# An antibody Fv against a Flavobacterium DUF6705 family protein

Target, a DUF6705 family protein from Flavobacterium sp.: MKNVLKYLVIIISMTCAAQNPVINIKDQFVSDIINGAYYKDVDNLLSPFQGEYVFSNGGTYLKIVLQKKVLADNGNYYEDLMIGEYEYKENNITKANTLSKLNGNLPYKLMHIIHGNSILKKSNKPPCPDCGVDEKRLSLGILEGSAYGTIAIRKIIHNGQEAIKMHIRQTSNNLMSSRNSGLVQINGTVSTPSYLSIPNGYYILIKQ

Starting Fv, with heavy (H:) and light (L:) chains each numbered sequentially: VH: QVQLVQSGAEVKKPGSSVKVSCKASGYTFTDYLINWVRQAPGQGLEWMGRVFLYDGITDYAEKFKKRVTITADKSTSTAYMELSSLRSEDTAVYYCARQKIESFYFDYWGQGTLVTVSS VL: EIVLTQSPDFQSVTPKEKVTITCSANSAIDEVYWYQQKPDQSPKLWVHGTSNLASGVPSRFSGSGSGTDFTLTINSLEAEDAATYYCHHDDYFPPTFGGGTKVEIK

Structure prediction before any mutation:
Amino acid sequence: MKNVLKYLVIIISMTCAAQNPVINIKDQFVSDIINGAYYKDVDNLLSPFQGEYVFSNGGTYLKIVLQKKVLADNGNYYEDLMIGEYEYKENNITKANTLSKLNGNLPYKLMHIIHGNSILKKSNKPPCPDCGVDEKRLSLGILEGSAYGTIAIRKIIHNGQEAIKMHIRQTSNNLMSSRNSGLVQINGTVSTPSYLSIPNGYYILIKQ
Amino acid sequence: QVQLVQSGAEVKKPGSSVKVSCKASGYTFTDYLINWVRQAPGQGLEWMGRVFLYDGITDYAEKFKKRVTITADKSTSTAYMELSSLRSEDTAVYYCARQKIESFYFDYWGQGTLVTVSS
Amino acid sequence: EIVLTQSPDFQSVTPKEKVTITCSANSAIDEVYWYQQKPDQSPKLWVHGTSNLASGVPSRFSGSGSGTDFTLTINSLEAEDAATYYCHHDDYFPPTFGGGTKVEIK
Repeated sequence: MKNVLKYLVIIISMTCAAQNPVINIKDQFVSDIINGAYYKDVDNLLSPFQGEYVFSNGGTYLKIVLQKKVLADNGNYYEDLMIGEYEYKENNITKANTLSKLNGNLPYKLMHIIHGNSILKKSNKPPCPDCGVDEKRLSLGILEGSAYGTIAIRKIIHNGQEAIKMHIRQTSNNLMSSRNSGLVQINGTVSTPSYLSIPNGYYILIKQ
Repeated sequence: QVQLVQSGAEVKKPGSSVKVSCKASGYTFTDYLINWVRQAPGQGLEWMGRVFLYDGITDYAEKFKKRVTITADKSTSTAYMELSSLRSEDTAVYYCARQKIESFYFDYWGQGTLVTVSS
Repeated sequence: EIVLTQSPDFQSVTPKEKVTITCSANSAIDEVYWYQQKPDQSPKLWVHGTSNLASGVPSRFSGSGSGTDFTLTINSLEAEDAATYYCHHDDYFPPTFGGGTKVEIK
């Protein structure tokens, strides 16, 4: 299904014979991708995370904007997902700003810096001792140039304000221990490592 | 249905190279990483490296870094692992296994490729 | 590099009895993943996020643990559970596996 709104009437009239499977994203396991299926946010687990969020402390400024996309066409299946972009500054010097990508209608989720729809339970990393037993969090991918990693986010109340607690971690090129390491040799070829612009760690971002 | 189909068994002489293929179907190939893991006879699992299929970024275990090359061909949805300067200790079953970028575990494994290195 | 030590290396267990497999890390990690491998087969994802059963895994399996110590439990062993079980982590590069625990029916 490429556009559910345009074809709802036709699909409803064919309900017994021609519907693509609808799978709740909270129940998806990575091995159950079904060609043509719709991986839908049935329980609206993504919707509460939409918004603009700002961290500002000690000269560091980080703004993240998250939007839910419904029925996104991934070529093999359809899905609801979060997309996001950000602005990162140190001491009023902009280190990265990708927010303008939200103004376009980008055709593929990996063209957005932040993307995904994986649901985390309390037992999933990063540790969440304060999570309720049934509390859900999101895991999103972050892909910037040739660096990739994960973002885990949790809805919280921080000093009476709605916020997200975010953990960001680069996983590509083993840069956790050597963010400023310089040259990396791969198969005899010397290359400069690629880094995510946002440093690894925890951030509490206030909803705007 | 997700499938990872690997190339057939190979017998190689010491000092030569082997290139194992892993063809993906049933999912969007470029959304995932492919990991390479080997298992010597009667031994456990040993991680060798991975490639992110969207952009071709690779990470290698230090032990294999100088002898392994992991690549991908988006047009055929196929990942490759090439191991050079083969030794008898490289006799093993070589697996490809996929991983979602926002996750950490290997959710689907290829059938394995036996590589035998003998004189 | 994180070393995962599994114990025991081997168990022979009477049907319907409890099996306990441990995976100990040489420093703290956030979670482990478990794989089941039957003879002449590739590994299969069995547990992720320490305690979340993969699709199709029977409820007699459970995972638990934190810090350096993790456990896979089969609370009533069935014949089809005879296999080798591997733990795995990816908290610090490189990802590593435990040495495996072979479970047989007595």

Every structure and outcome here reflects a computational model's view of the interface, and none was measured at the bench.

## CDR-L3, CDR-H3 and CDR-H2

The first substitution was L:D91Y in CDR-L3, where the aspartate formed salt bridges with the target's K125 and R169 (target residues carry no prefix). The variant was predicted to bind far worse than the parent sequence, the best design so far, and was dropped. Tyrosine lay against R169 and hydrogen-bonded to R169 and N174 through its backbone, but the salt bridges were gone. This basic patch probably needed a negative partner.

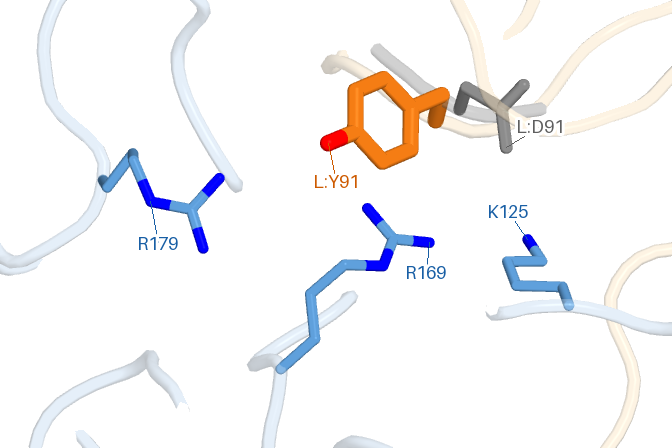
L:D91Y near K125, R169 and R179, with the old side chain gray, the new one orange and target residues blue. The close-ups each come from a single predicted structure, whose polar contacts are dashed; the text counts only contacts that most of the models share.

Next door, L:Y92F removed the hydroxyl from a tyrosine resting against M176. Swapped into the parent sequence, it left predicted binding about the same and was not kept. Phenylalanine only grazed R169, suggesting that the hydroxyl and the M176 contact mattered little.

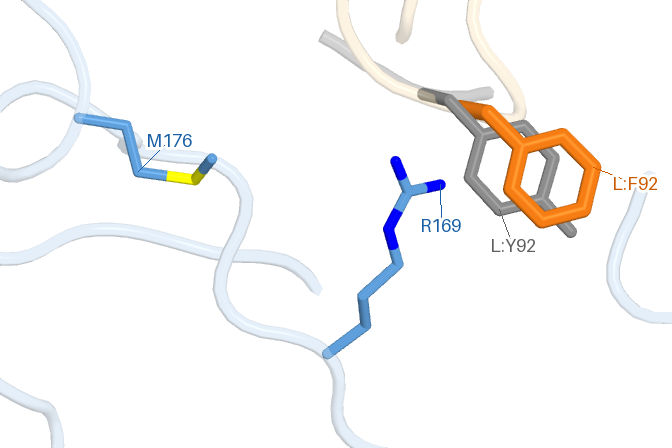
L:Y92F with the target's R169 and M176.

H:F104M replaced a CDR-H3 ring that lay against K125 and T150. The variant's predicted engagement with the target faded sharply, and it was discarded. Methionine touched T150, R169 and T171 but left K125, while nearby H:E102 lost hydrogen bonds to the backbone of N117 and S118. A flat, rigid ring may have braced the loop better than a flexible chain.

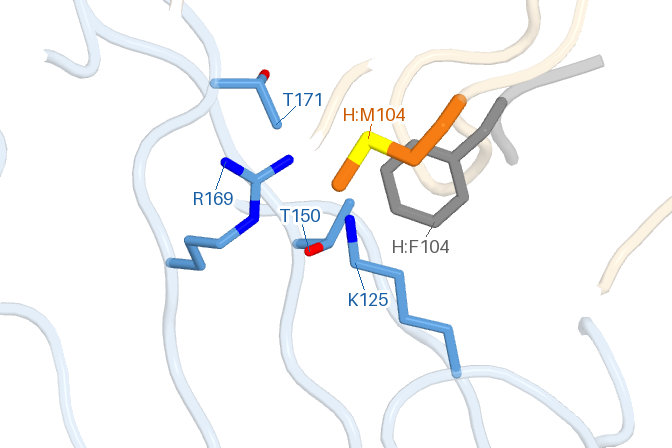
H:F104M with the target's K125, T150, R169 and T171.

H:D59N neutralized a CDR-H2 aspartate that touched S172 and hydrogen-bonded to Y148 and the N173 backbone. It rendered the binder far less potent in the prediction and was set aside. Asparagine retained only the Y148 bond, and contacts in CDR-H3 also slipped. Losing the hold on the S172–N173 loop may have mattered in this pose, though so large a penalty was hard to explain.

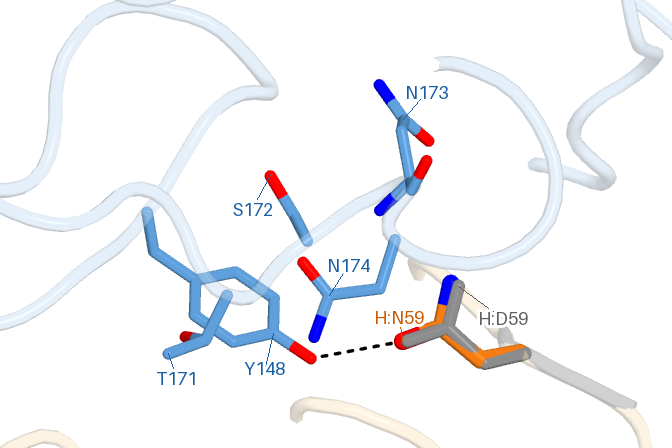
H:D59N with the target's Y148 and T171 through N174.

In CDR-L3, L:F93N replaced a phenylalanine that leaned on N174. The variant was predicted to bind worse, so phenylalanine stayed. Asparagine merely brushed N174 and L175, and H:R50 lost its bond to the T171 backbone. The smaller, polar side chain probably covered too little of this loop.

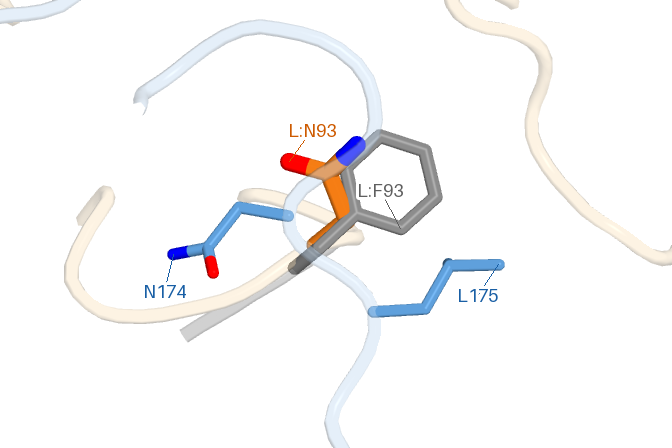
L:F93N with the target's N174 and L175.

## CDR-L2 and CDR-H1

L:N52F enlarged a CDR-L2 asparagine that made only faint contact with K121, S123 and N124. Placed in the parent sequence, it impaired modelled binding and was dropped. Phenylalanine sat more closely against the same residues, so extra contact alone was no benefit. A bulky ring without hydrogen-bonding groups probably suited this polar loop poorly.

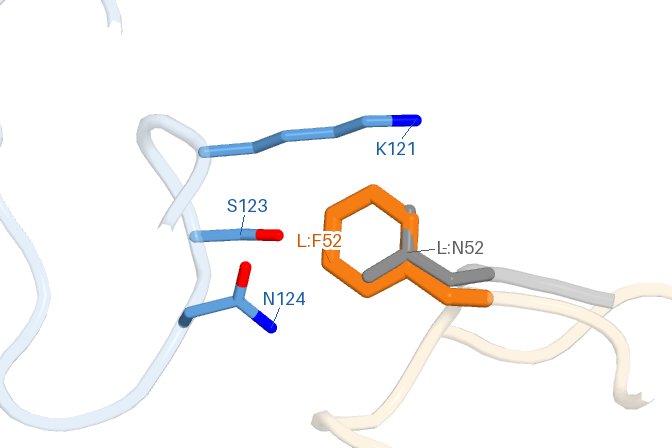
L:N52F with the target's K121, S123 and N124.

H:Y27R changed a CDR-H1 tyrosine whose backbone hydrogen-bonded to N76. The variant's predicted engagement intensified, and it became the parent sequence. Arginine kept that bond and added contact with G75. Farther away, H:G56 and H:T58 gained hydrogen bonds to the backbone of N187 and Q185, respectively, while H:D59 released Y148 and S172. With no salt bridge from the arginine, the gain may have come from this wider resettling.

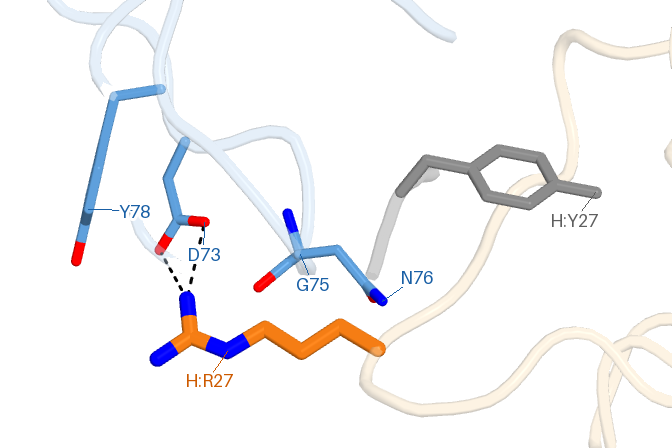
H:Y27R with the target's D73, G75, N76 and Y78, the old binder laid onto the new pose.

L:N52R revisited the CDR-L2 asparagine, which in the new parent touched K121 and hydrogen-bonded to S123 and N124. It rendered the binder less potent in the model and was not kept. Arginine reached F29 and the K26 backbone but put a positive charge close to K121. Neighbouring L:H48, L:G49 and L:S51 also lost hydrogen bonds to S123 or N124. Taken with L:N52F, this suggested a preference for a small, neutral, polar side chain.

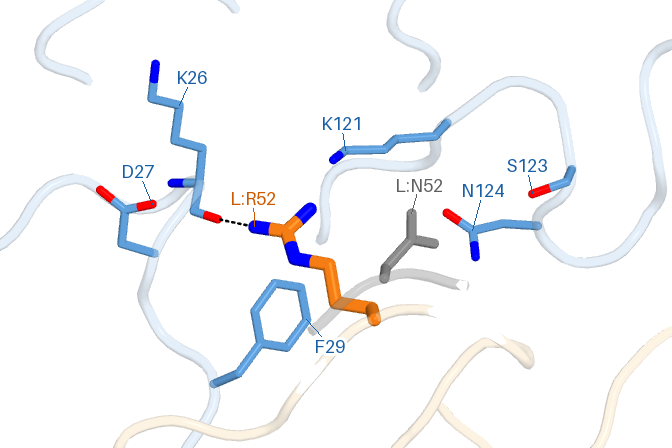
L:N52R with the target's K26, F29, K121, S123 and N124.

## CDR-H2

H:Y54K replaced a tyrosine nestled against L110 and L143. The variant was predicted to bind about as well, and the parent sequence stood. Lysine kept only L143, which H:I101 now also touched. Its long methylene chain may have stood in for part of the ring.

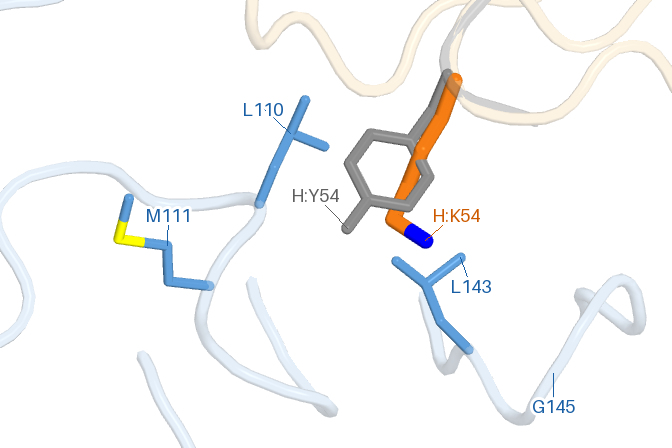
H:Y54K with the target's L110, M111, L143 and G145.

H:T58A trimmed a threonine that hydrogen-bonded to the Q185 backbone through both its side chain and its own backbone. In the parent sequence, it did not appreciably alter predicted binding and was not adopted. Alanine preserved the backbone pairing, which was probably the more useful interaction.

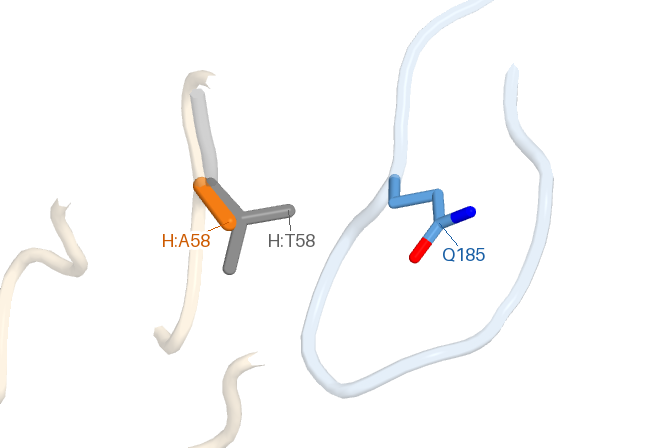
H:T58A with the target's Q185.

## CDR-H3

H:F104Y added a hydroxyl to the ring lying against K125 and T150. The variant's engagement was expected to remain steady, and phenylalanine was retained. Tyrosine preserved the ring contacts and hydrogen-bonded to T150, with no evident benefit. Set beside the methionine result, this pointed to the aromatic ring as the feature that counted.

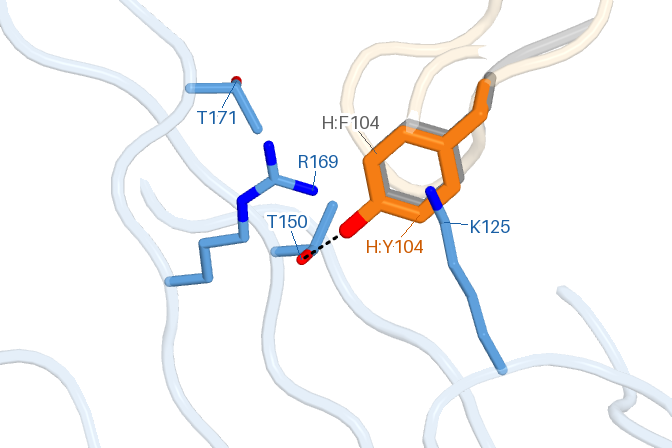
H:F104Y with the target's K125, T150, R169 and T171.

At the base of the loop, H:Y108L replaced a tyrosine touching D32. It left the binder neither more nor less potent in the prediction and was not carried forward. Leucine met S31 instead, suggesting that this edge had no particular need for a ring.

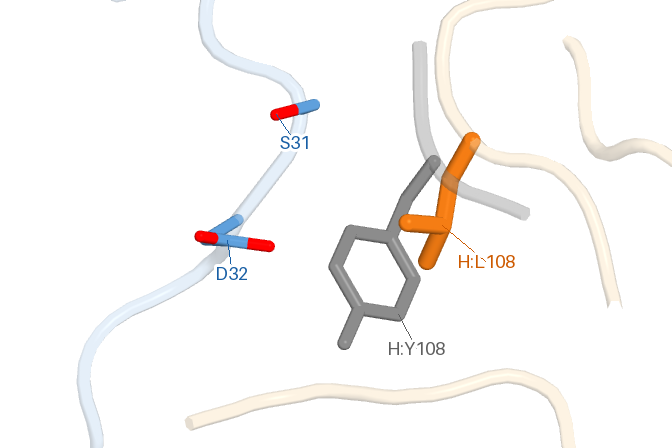
H:Y108L with the target's S31 and D32.

H:S103L enlarged a serine that scarcely reached S118 and T150. The variant was predicted to bind the target better and became the parent sequence, with H:Y27R still in place. Leucine fitted against F29 and S118, while L:H48 gave up its contact with F29 and the L:D90 backbone gained a bond to R169. The branched hydrophobic side chain probably filled space beside the F29 ring that serine had left open.

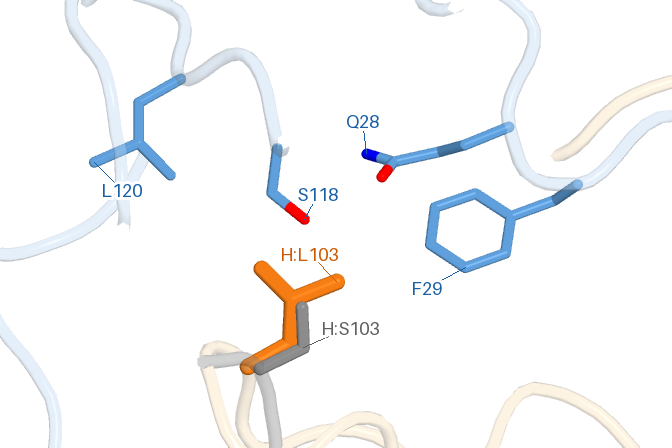
H:S103L with the target's Q28, F29, S118 and L120.

## The CDR1 loops, CDR-H2 and the light-chain framework

L:D30E lengthened a CDR-L1 aspartate resting against K125 and P127. Swapped into the parent sequence, it left modelled binding essentially unchanged and was not kept. Glutamate carried the same charge and touched the same residues, so the site apparently had room for either length.

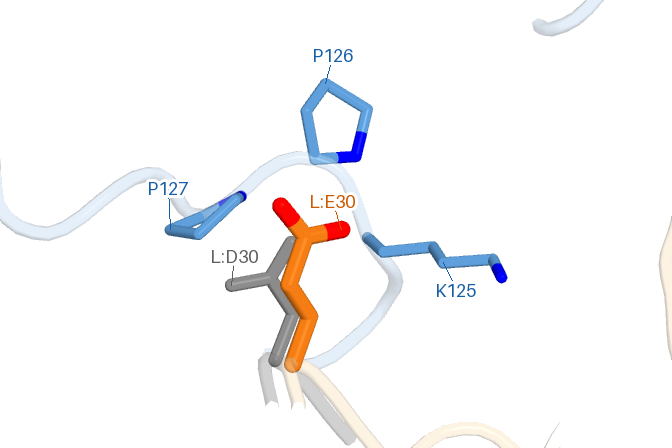
L:D30E with the target's K125, P126 and P127.

H:L33V shortened a CDR-H1 leucine in contact with Y148. The variant's predicted engagement held steady, and leucine stayed. Valine made no lasting target contact, but H:D55 now touched and hydrogen-bonded to Y148, which may have compensated.

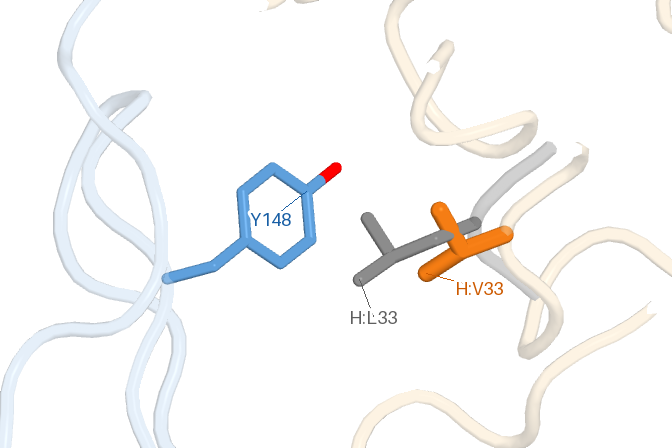
H:L33V with the target's Y148.

H:D59L returned to the CDR-H2 aspartate, which by now hydrogen-bonded only to the N174 backbone. The binder was predicted to be about as potent as before, and the substitution was not adopted. Leucine lost that bond but lay against S172 and N173, so a negative charge was evidently not essential in this parent. Unlike asparagine, it stayed in touch with the loop, although the two were tested in different parents and could not be compared directly.

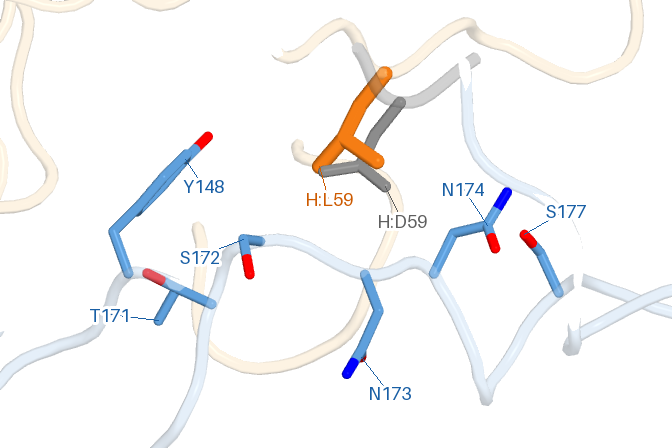
H:D59L with the target's Y148, T171 through N174, and S177.

L:H48T replaced a framework histidine that hydrogen-bonded to N124. The variant was predicted to bind about as well, and the parent sequence was retained. Threonine had no stable contact with the target, suggesting that the histidine's bond was dispensable.

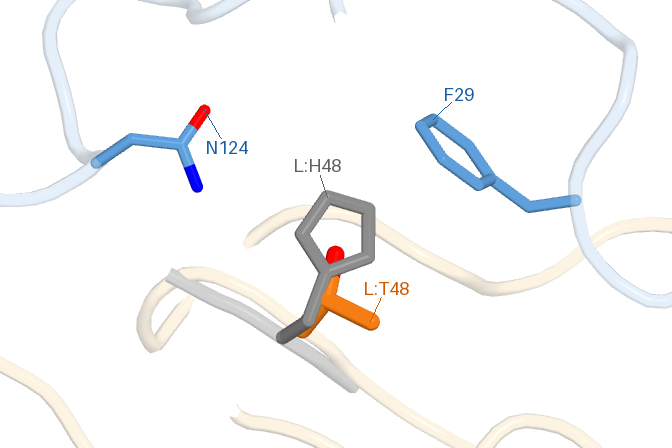
L:H48T with the target's F29 and N124.

## The whole interface

The best design overall was H:Y27R+H:S103L. It was predicted to bind far better than the starting Fv, with a confidently modelled interface.

Final sequence: VH: QVQLVQSGAEVKKPGSSVKVSCKASGRTFTDYLINWVRQAPGQGLEWMGRVFLYDGITDYAEKFKKRVTITADKSTSTAYMELSSLRSEDTAVYYCARQKIELFYFDYWGQGTLVTVSS VL: EIVLTQSPDFQSVTPKEKVTITCSANSAIDEVYWYQQKPDQSPKLWVHGTSNLASGVPSRFSGSGSGTDFTLTINSLEAEDAATYYCHHDDYFPPTFGGGTKVEIK

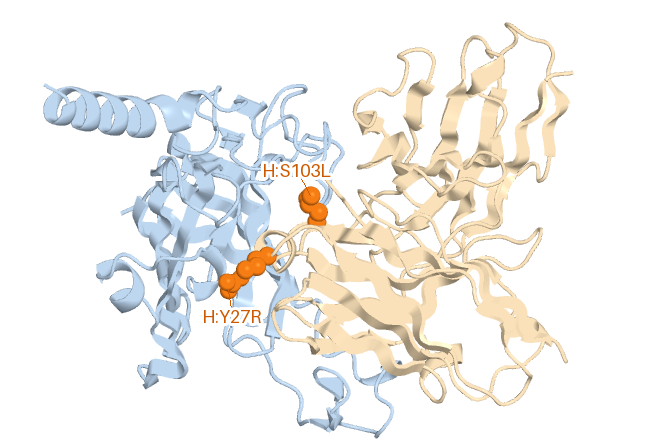
The final complex, with the target pale blue, the binder pale orange and the substituted side chains, H:R27 and H:L103, as orange spheres.

The predictions favored an acidic residue at L:91 facing K125 and R169, an aromatic ring at H:104 against K125 and T150, and a hydrophobic leucine at H:103 beside F29 and S118. They also favored phenylalanine at L:93 over N174 and a small polar residue at L:52 beside S123 and N124. Arginine was preferred to tyrosine at H:27, perhaps indirectly, since it had no steady contact of its own in the final model. H:E102 hydrogen-bonded to N117, S118 and S139, and H:F52 and H:I101 flanked Y148, but these positions were never varied.

The changes to avoid, by the same predictions, were losing the charge at L:91, giving up the ring at H:104 or L:93, and putting bulk at L:52, whether aromatic or positive. Asparagine at H:59 was costly in the starting design, although leucine was tolerated there later. H:33, H:54, H:58, H:108, L:30, L:48 and L:92 each accepted the one substitution tried, without a predicted gain.